User: How can a small protein cover a greasy surface while also satisfying the charged and polar groups beside it? The target is a bacterial recombinase, possibly just one domain of it, and the binder is an 84-residue minibinder.

Target: MTLPLRFRPEVVGDLQAGADWYDARRAGLGGEFLEECQAALDGIAKLPQQGTVQPDGLRSVRVRRFPYVIHFRIESSAIVVFAILFGGRDPSAWRDRV

Starting binder: MEEELEAIEEMVRENPDFFAGVEAGRSEKSAAFLIYLRSGNPVILIVKRSPKTGKPYLYALNFNVSDEEAKRVIELAEEALEEL

Modelled complex:
Amino acid sequence: MTLPLRFRPEVVGDLQAGADWYDARRAGLGGEFLEECQAALDGIAKLPQQGTVQPDGLRSVRVRRFPYVIHFRIESSAIVVFAILFGGRDPSAWRDRV
Amino acid sequence: MEEELEAIEEMVRENPDFFAGVEAGRSEKSAAFLIYLRSGNPVILIVKRSPKTGKPYLYALNFNVSDEEAKRVIELAEEALEEL
Repeated sequence: MTLPLRFRPEVVGDLQAGADWYDARRAGLGGEFLEECQAALDGIAKLPQQGTVQPDGLRSVRVRRFPYVIHFRIESSAIVVFAILFGGRDPSAWRDRV
Repeated sequence: MEEELEAIEEMVRENPDFFAGVEAGRSEKSAAFLIYLRSGNPVILIVKRSPKTGKPYLYALNFNVSDEEAKRVIELAEEALEEL
């Protein structure tokens, strides 16, 4: 049985901000960023055990082409995505979303 | 982006047999929506405004929705935005 993806509401803002930023650099680049995010999220849904695992069970997967990281957790009823952020490594940027 | 936000939220309200709900946010250049279909499956919709023409356009991310469902979301959203 495949677990559904669920999203913390802040993730919508993460995607919005990324798309806006890349479109400001080059028209259409925001769309390319979102396509790579879609592909990465599809990969998580198919194979949720992938990615880097932290001791607390949090997981991460890199988005292709773009220096962004998807942060997620596998729960009993869903895969919960809580952040899609520039590849800075400070957990405080998303810790309160967990 | 206030008009676009209202248009998409109204679209969701007007089609309760297809949509279960929506959460939204906006900036000066875009509005973003977490839309739940009746199945519980999400679509993330980002509505932006062309800097050249000022007209809205959209991106969609779809999760475990059929091609038919994804197409219907886009068609309804485009119809709602065309009235602006």

Advisor: The binder lays a sheet across two helices and a strand of the target. Target L5, F7, V12, L15, L34 and L41 supply nonpolar surface, while Q16, D20, D23 and Q38 offer polar partners. All structures and binding effects here are inferred by computation, not observed.

User: What happens with E23K and K48E in the binder? E23 grazes target P9, and K48 forms salt bridges with target D20 and D23.

Advisor: The predicted effect is strongly negative. K23 finds no lasting partner, and E48 sits close to both aspartates. Replacing attraction with repulsion is the likely cause, though the substitutions are not separated.

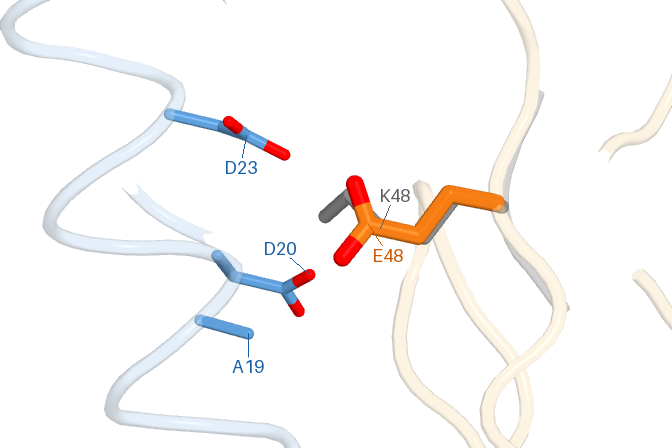
K48E beside target A19, D20 and D23, with the old side chain gray, the new one orange and target residues blue. Each close-up shows one of several predicted models, with close polar atoms joined by dashes; only those that persist from model to model count as bonds in the text.

User: How about F33E? The phenylalanine only brushes target V12.

Advisor: Computed binding goes down. E33 brushes V12 too, while binder S27 loses its hydrogen bond to target D20 and rests against Q16. The ring may support the binder's own structure.

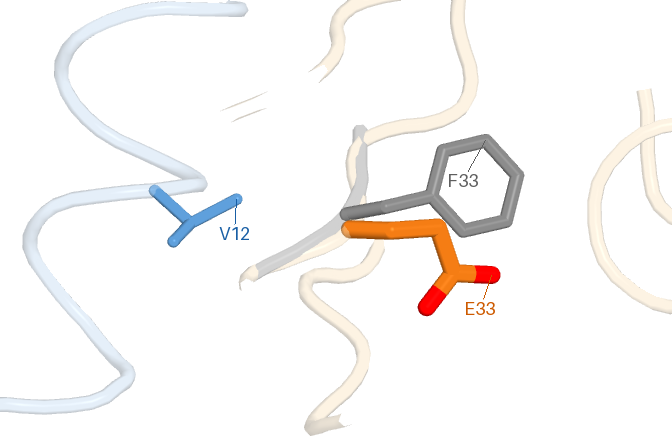
F33E near target V12.

User: And G21S with E23Y? G21 has no regular target partner, and E23 has its faint touch on target P9.

Advisor: This variant ranks higher and becomes the working design. Y23 lies against P9, plausibly because an aromatic face suits a proline ring. Binder Y36 also gains contact with target R6 and a hydrogen bond to the F7 backbone. S21 makes no lasting contact, but its contribution cannot be excluded.

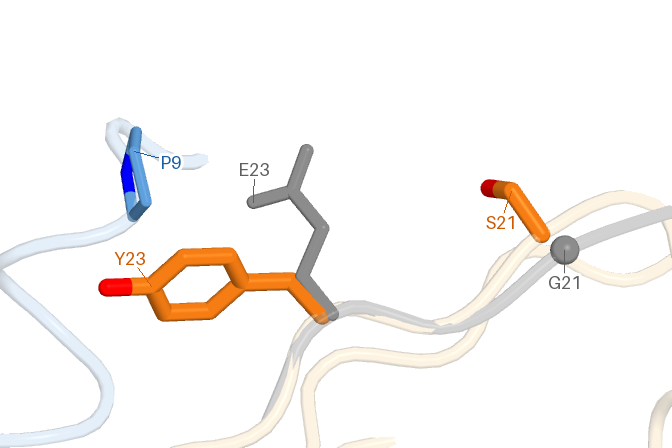
E23Y and G21S, shown with target P9.

User: What of Y36K with L61S? Y36 has those new contacts, and L61 rests on target L34 and Q38.

Advisor: There is a large predicted loss, and the binder sits differently. K36 does not engage the target, and S61 just reaches Q38. Serine probably leaves too little nonpolar bulk, though either substitution could contribute.

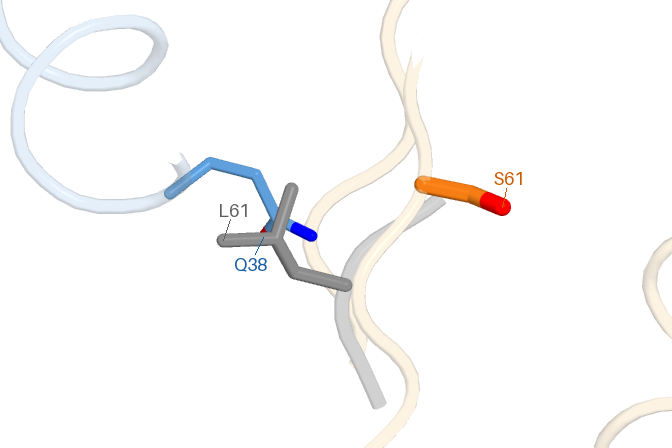
L61S near target Q38, with the old binder laid onto the new pose.

User: How do L34I and Y59R fare? Binder L34 touches target F7 and V12. Y59 covers target G31 and L34 and hydrogen-bonds to the G31 backbone.

Advisor: The pair ranks lower. I34 keeps both partners, while R59 trades the hydrogen bond for a salt bridge with target E35. A flat ring may suit the exposed backbone at glycine better, or isoleucine may fit less well.

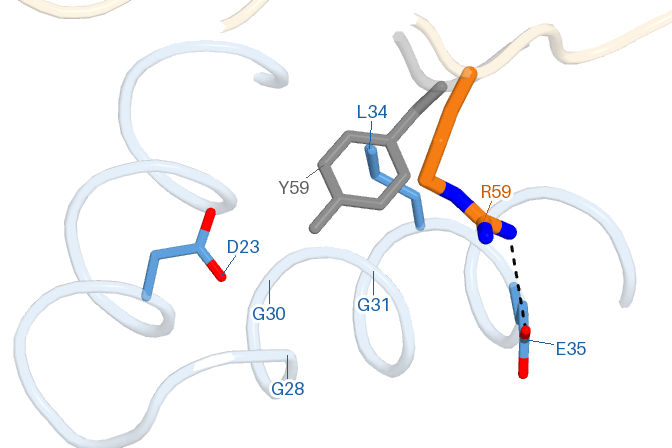
Y59R with target G30, G31, L34 and E35.

User: What about L61V alone, at the leucine touching target L34 and Q38?

Advisor: Computed binding falls sharply. Valine touches the same two residues, so the contacts alone do not explain it. Being shorter and branched nearer the backbone, it probably fills the space less snugly.

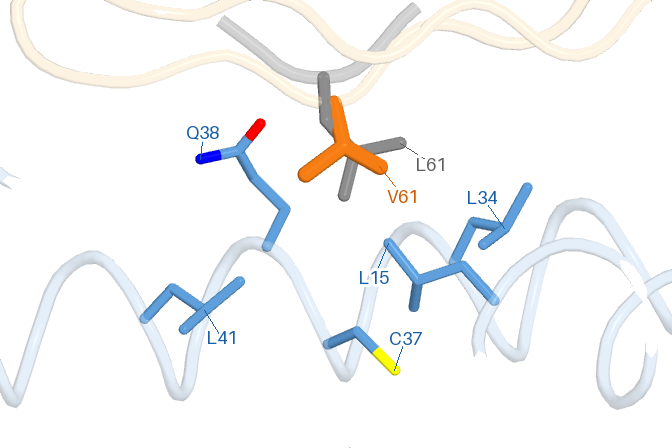
L61V among target L15, L34, C37, Q38 and L41.

User: And Y57F with F63L? Y57 skims target D23, while F63 nestles among target L5, F7 and L41.

Advisor: The predicted effect is negative. F57 drifts out of contact, L63 retains all three partners, and binder Y59 adds target G30. Leucine may fill this hydrophobic patch less fully than a ring, although the missing hydroxyl at 57 could also matter.

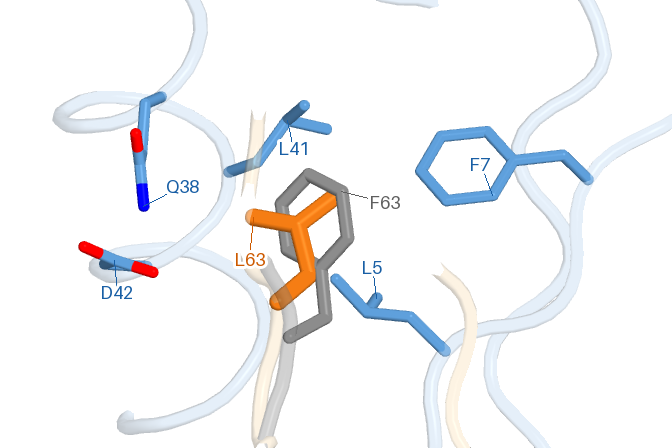
F63L with target L5, F7, Q38 and L41.

User: What comes of I44R with Y57N? I44 lies against target F7 and L15, and Y57 is at the fringe of target D23.

Advisor: The variant ranks far lower, and no reliable binding arrangement emerges, so its contacts are unknown. Forcing a long, charged arginine into a nonpolar area is a plausible cause, but Y57N comes with it.

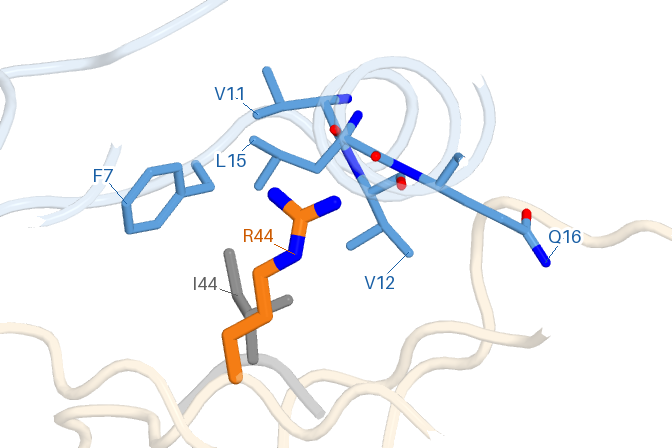
I44R near target F7, V12 and L15, with the variant laid onto the earlier design's pose.

User: What does A32L do? The alanine sits against target Q16.

Advisor: It brings a large predicted loss. Leucine reaches target V12, L15 and Q16, and binder Y23 and R26 gain contacts. However, binder I46 loses target L15, and K48 fits less closely against target D23. The extra bulk seems to wedge neighbours away, so more contacts need not mean a better fit.

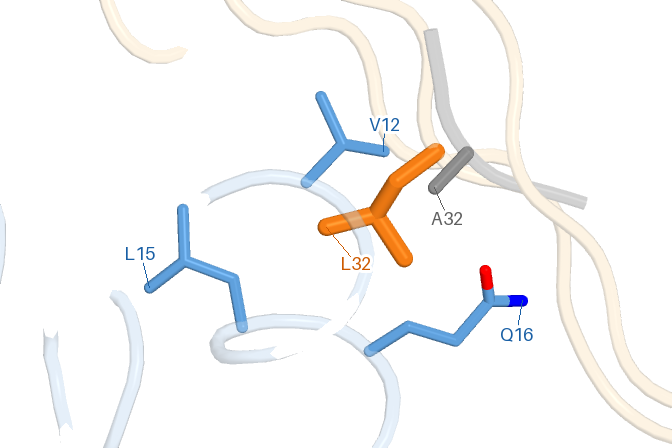
A32L facing target V12, L15 and Q16.

User: How about A32Q with K48R? A32 meets target Q16, and K48 pairs with target D20 and D23.

Advisor: Computed binding drops steeply. R48 keeps both salt bridges, and Q32 adds target V12. Yet binder S27 loses its hydrogen bond to D20, and S30 its backbone bond to Q16. Crowding at 32 would agree with A32L, though arginine may share responsibility.

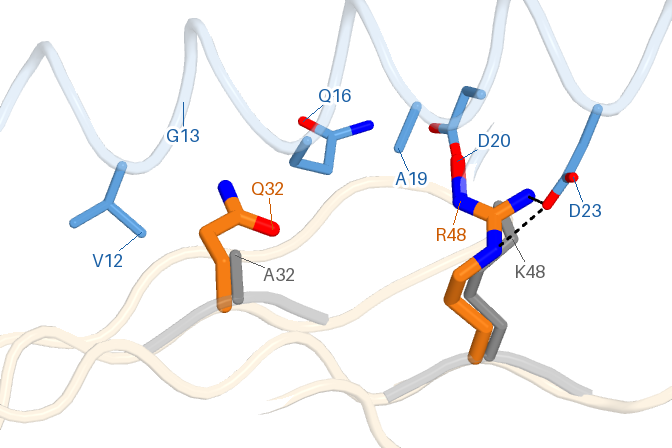
K48R and A32Q with target V12, Q16, D20 and D23.

User: And F33Y with Y36F? F33 grazes target V12, while Y36 touches target R6 and bonds to the F7 backbone.

Advisor: The predicted effect is strongly negative. Y33 still grazes V12, F36 disengages, and binder L34 loses V12. Removing the hydroxyl at 36 removes a hydrogen bond donor, but adding one at 33 might disturb the binder itself. This pair cannot distinguish the two.

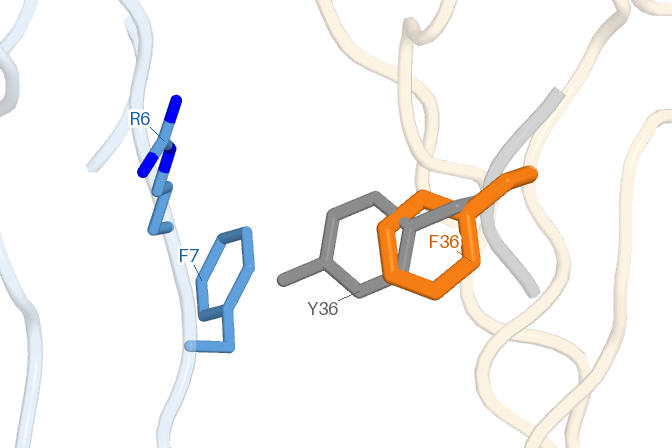
Y36F beside target R6 and F7.

User: What happens with G25Q? The glycine has only a glancing contact with target Q16.

Advisor: Computed binding goes up, and Q25 joins S21 and Y23 in the working design. The new amide hydrogen-bonds to Q16. It probably helps by reaching a polar partner that glycine cannot, and it may also steady the strand.

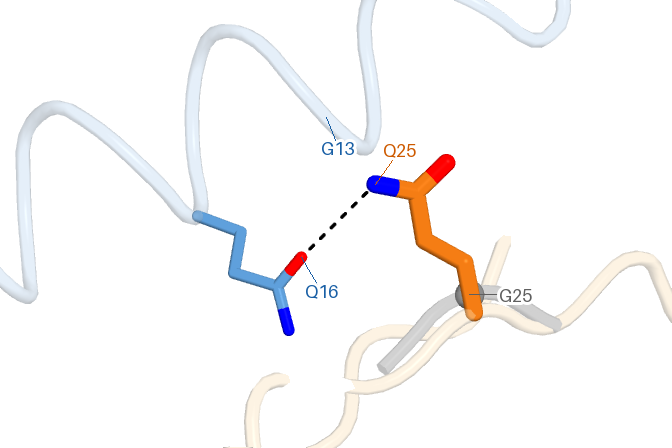
G25Q with target G13 and Q16.

User: What about K48E with L61N? K48 bridges to target D20 and D23, and L61 contacts target L34 and Q38.

Advisor: The predicted loss is large, with no dependable placement of the binder. Charge repulsion at 48 and poorer nonpolar filling at 61 would both fit the earlier variants.

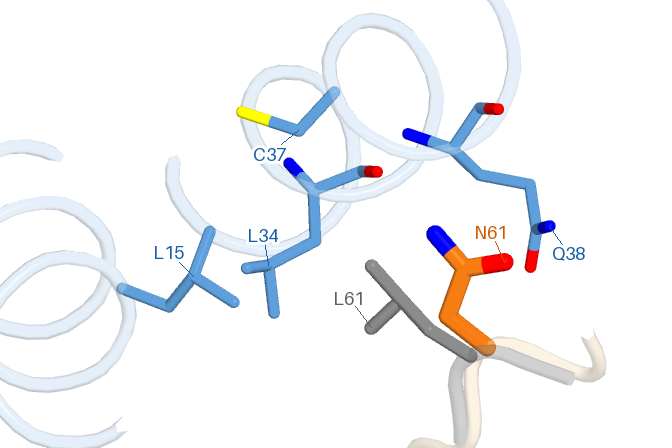
L61N near target L15, L34, C37 and Q38, with the variant laid onto the earlier design's pose.

User: How do A32E and I46A fare? A32 adjoins target Q16, and I46 touches target L15 and L34.

Advisor: Together they rank much lower. E32 reaches target V12 and Q16, while A46 leaves both leucines and only skims Q16. Binder I44 gains V12, but Q25, S27 and S30 each lose a hydrogen bond. The pair likely crowds one spot and hollows out another.

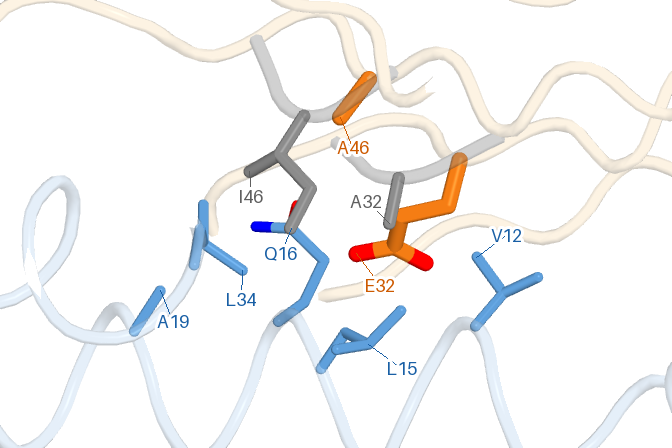
A32E and I46A with target V12, L15, Q16 and L34.

User: And P42G? The proline leans on target F7.

Advisor: That gives a predicted loss. Glycine does not hold contact with F7, and binder F63 loses target Q38. Proline probably provides both a nonpolar face for the aromatic ring and useful backbone stiffness.

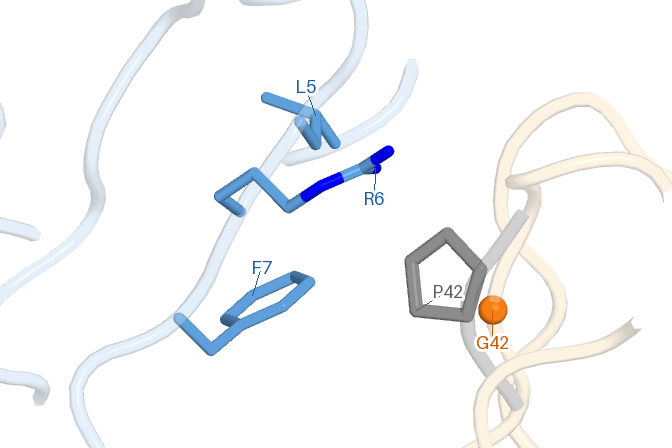
P42G beside target L5, R6 and F7.

User: What of S27N with Y36V? S27 hydrogen-bonds to target D20, and Y36 engages target R6 and F7.

Advisor: Computed binding is essentially unchanged, and the working design stays as it is. N27 preserves the bond to D20, binder K29 gains contact there, and V36 disengages. The Y36 contacts therefore look dispensable, unless the loop compensates. That cautions against blaming position 36 for the earlier losses.

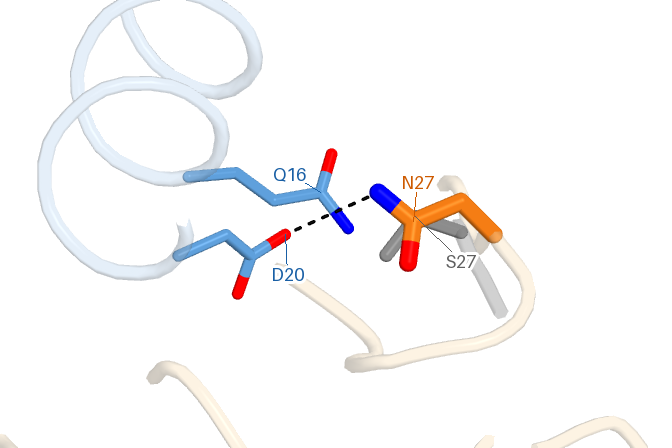
S27N with target Q16 and D20.

User: How about S30N with I44N? S30 hydrogen-bonds to target Q16 and D20, and I44 meets target F7 and L15.

Advisor: Computed binding goes far down. N30 keeps the backbone bond to Q16 and the bond to D20, but loses the side-chain bond to Q16. N44 exchanges F7 for target V12, with small contact gains at binder A32 and L61. An amide in this greasy area is plausibly costly, though the loop change may be too.

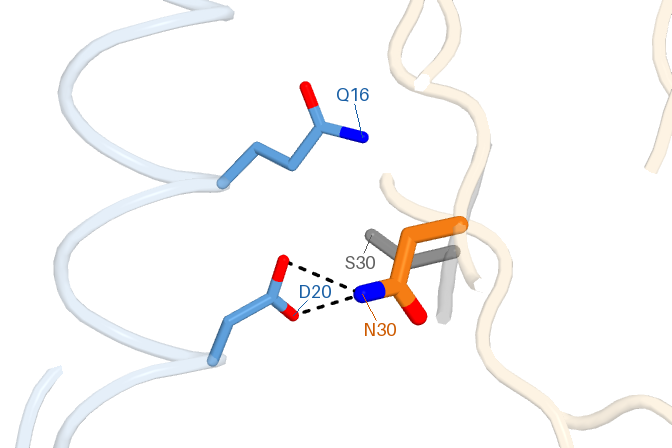
S30N with target Q16 and D20.

User: And S30R with F33W? S30 links target Q16 and D20, while F33 is marginally in contact with target V12.

Advisor: The variant ranks far lower. R30 forms salt bridges with target D20 and D23, and W33 still just touches V12. Meanwhile binder Q25 loses its bond to Q16, binder L34 loses V12, and I46 loses target L15. Either larger side chain could be displacing its neighbours.

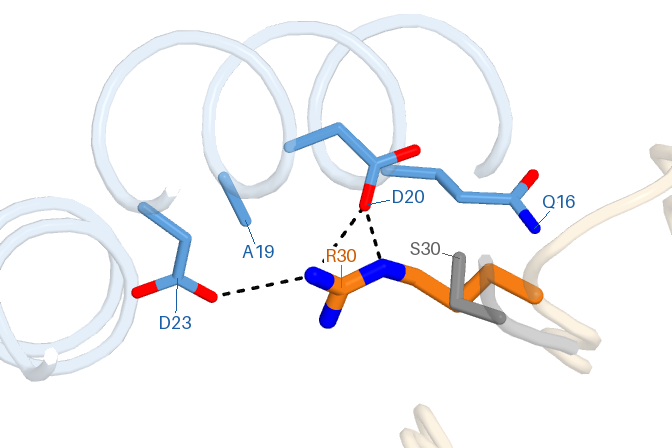
S30R with target Q16, A19, D20 and D23.

User: What happens with Y36Q and L61K? Y36 contacts target R6 and F7, and L61 sits against target L34 and Q38.

Advisor: The predicted effect is heavily negative. Q36 disengages, while K61 retains both partners and adds a salt bridge to target E35. Binder Q25 and N64 also gain hydrogen bonds involving backbone. Given L61V and the tolerated pair containing Y36V, losing leucine's shape is the likelier cause.

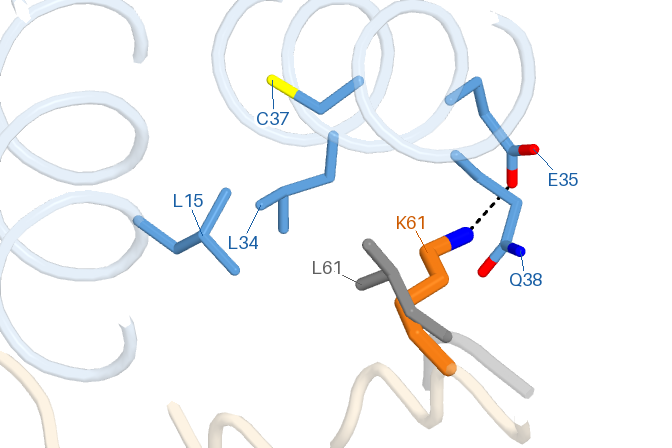
L61K among target L15, L34, E35 and Q38.

User: Which design comes out best overall?

Advisor: The one carrying G21S, E23Y and G25Q. It ranks far higher than the start, and its interface is predicted with confidence.

Final binder: MEEELEAIEEMVRENPDFFASVYAQRSEKSAAFLIYLRSGNPVILIVKRSPKTGKPYLYALNFNVSDEEAKRVIELAEEALEEL

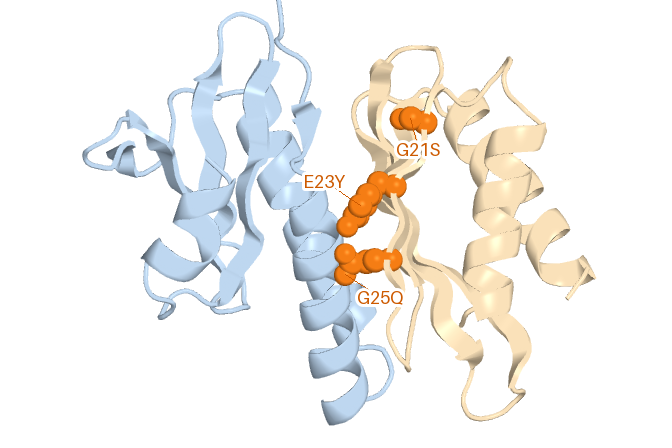
The whole final complex, with the target pale blue, the binder pale orange and side chains that differ from the start as orange spheres.

User: So what does this target want from a binder?

Advisor: The predictions favor a closely fitted nonpolar centre. Binder L34, P42, I44, I46, L61 and F63 cover target L5, F7, V12, L15, L34 and L41, with Y59 lying over target G30 and G31. Single substitutions support leucine at 61, proline at 42, a small residue at 32 and phenylalanine at 33, despite its slight contact. Evidence for the other central positions comes from pairs.

Around that centre, they favor lysine at binder 48 facing target D20 and D23, compact hydrogen-bonding residues at 27 and 30, and glutamine at 25 reaching target Q16. Tyrosine at 23 against target P9 is favored in company with S21, while position 36 appears more flexible.

They disfavor negative charge facing the aspartates, bulk at 32, and shrinking or polarizing the nonpolar centre. None of the variants that gain a salt bridge improves predicted binding, so preserving the existing fit comes first.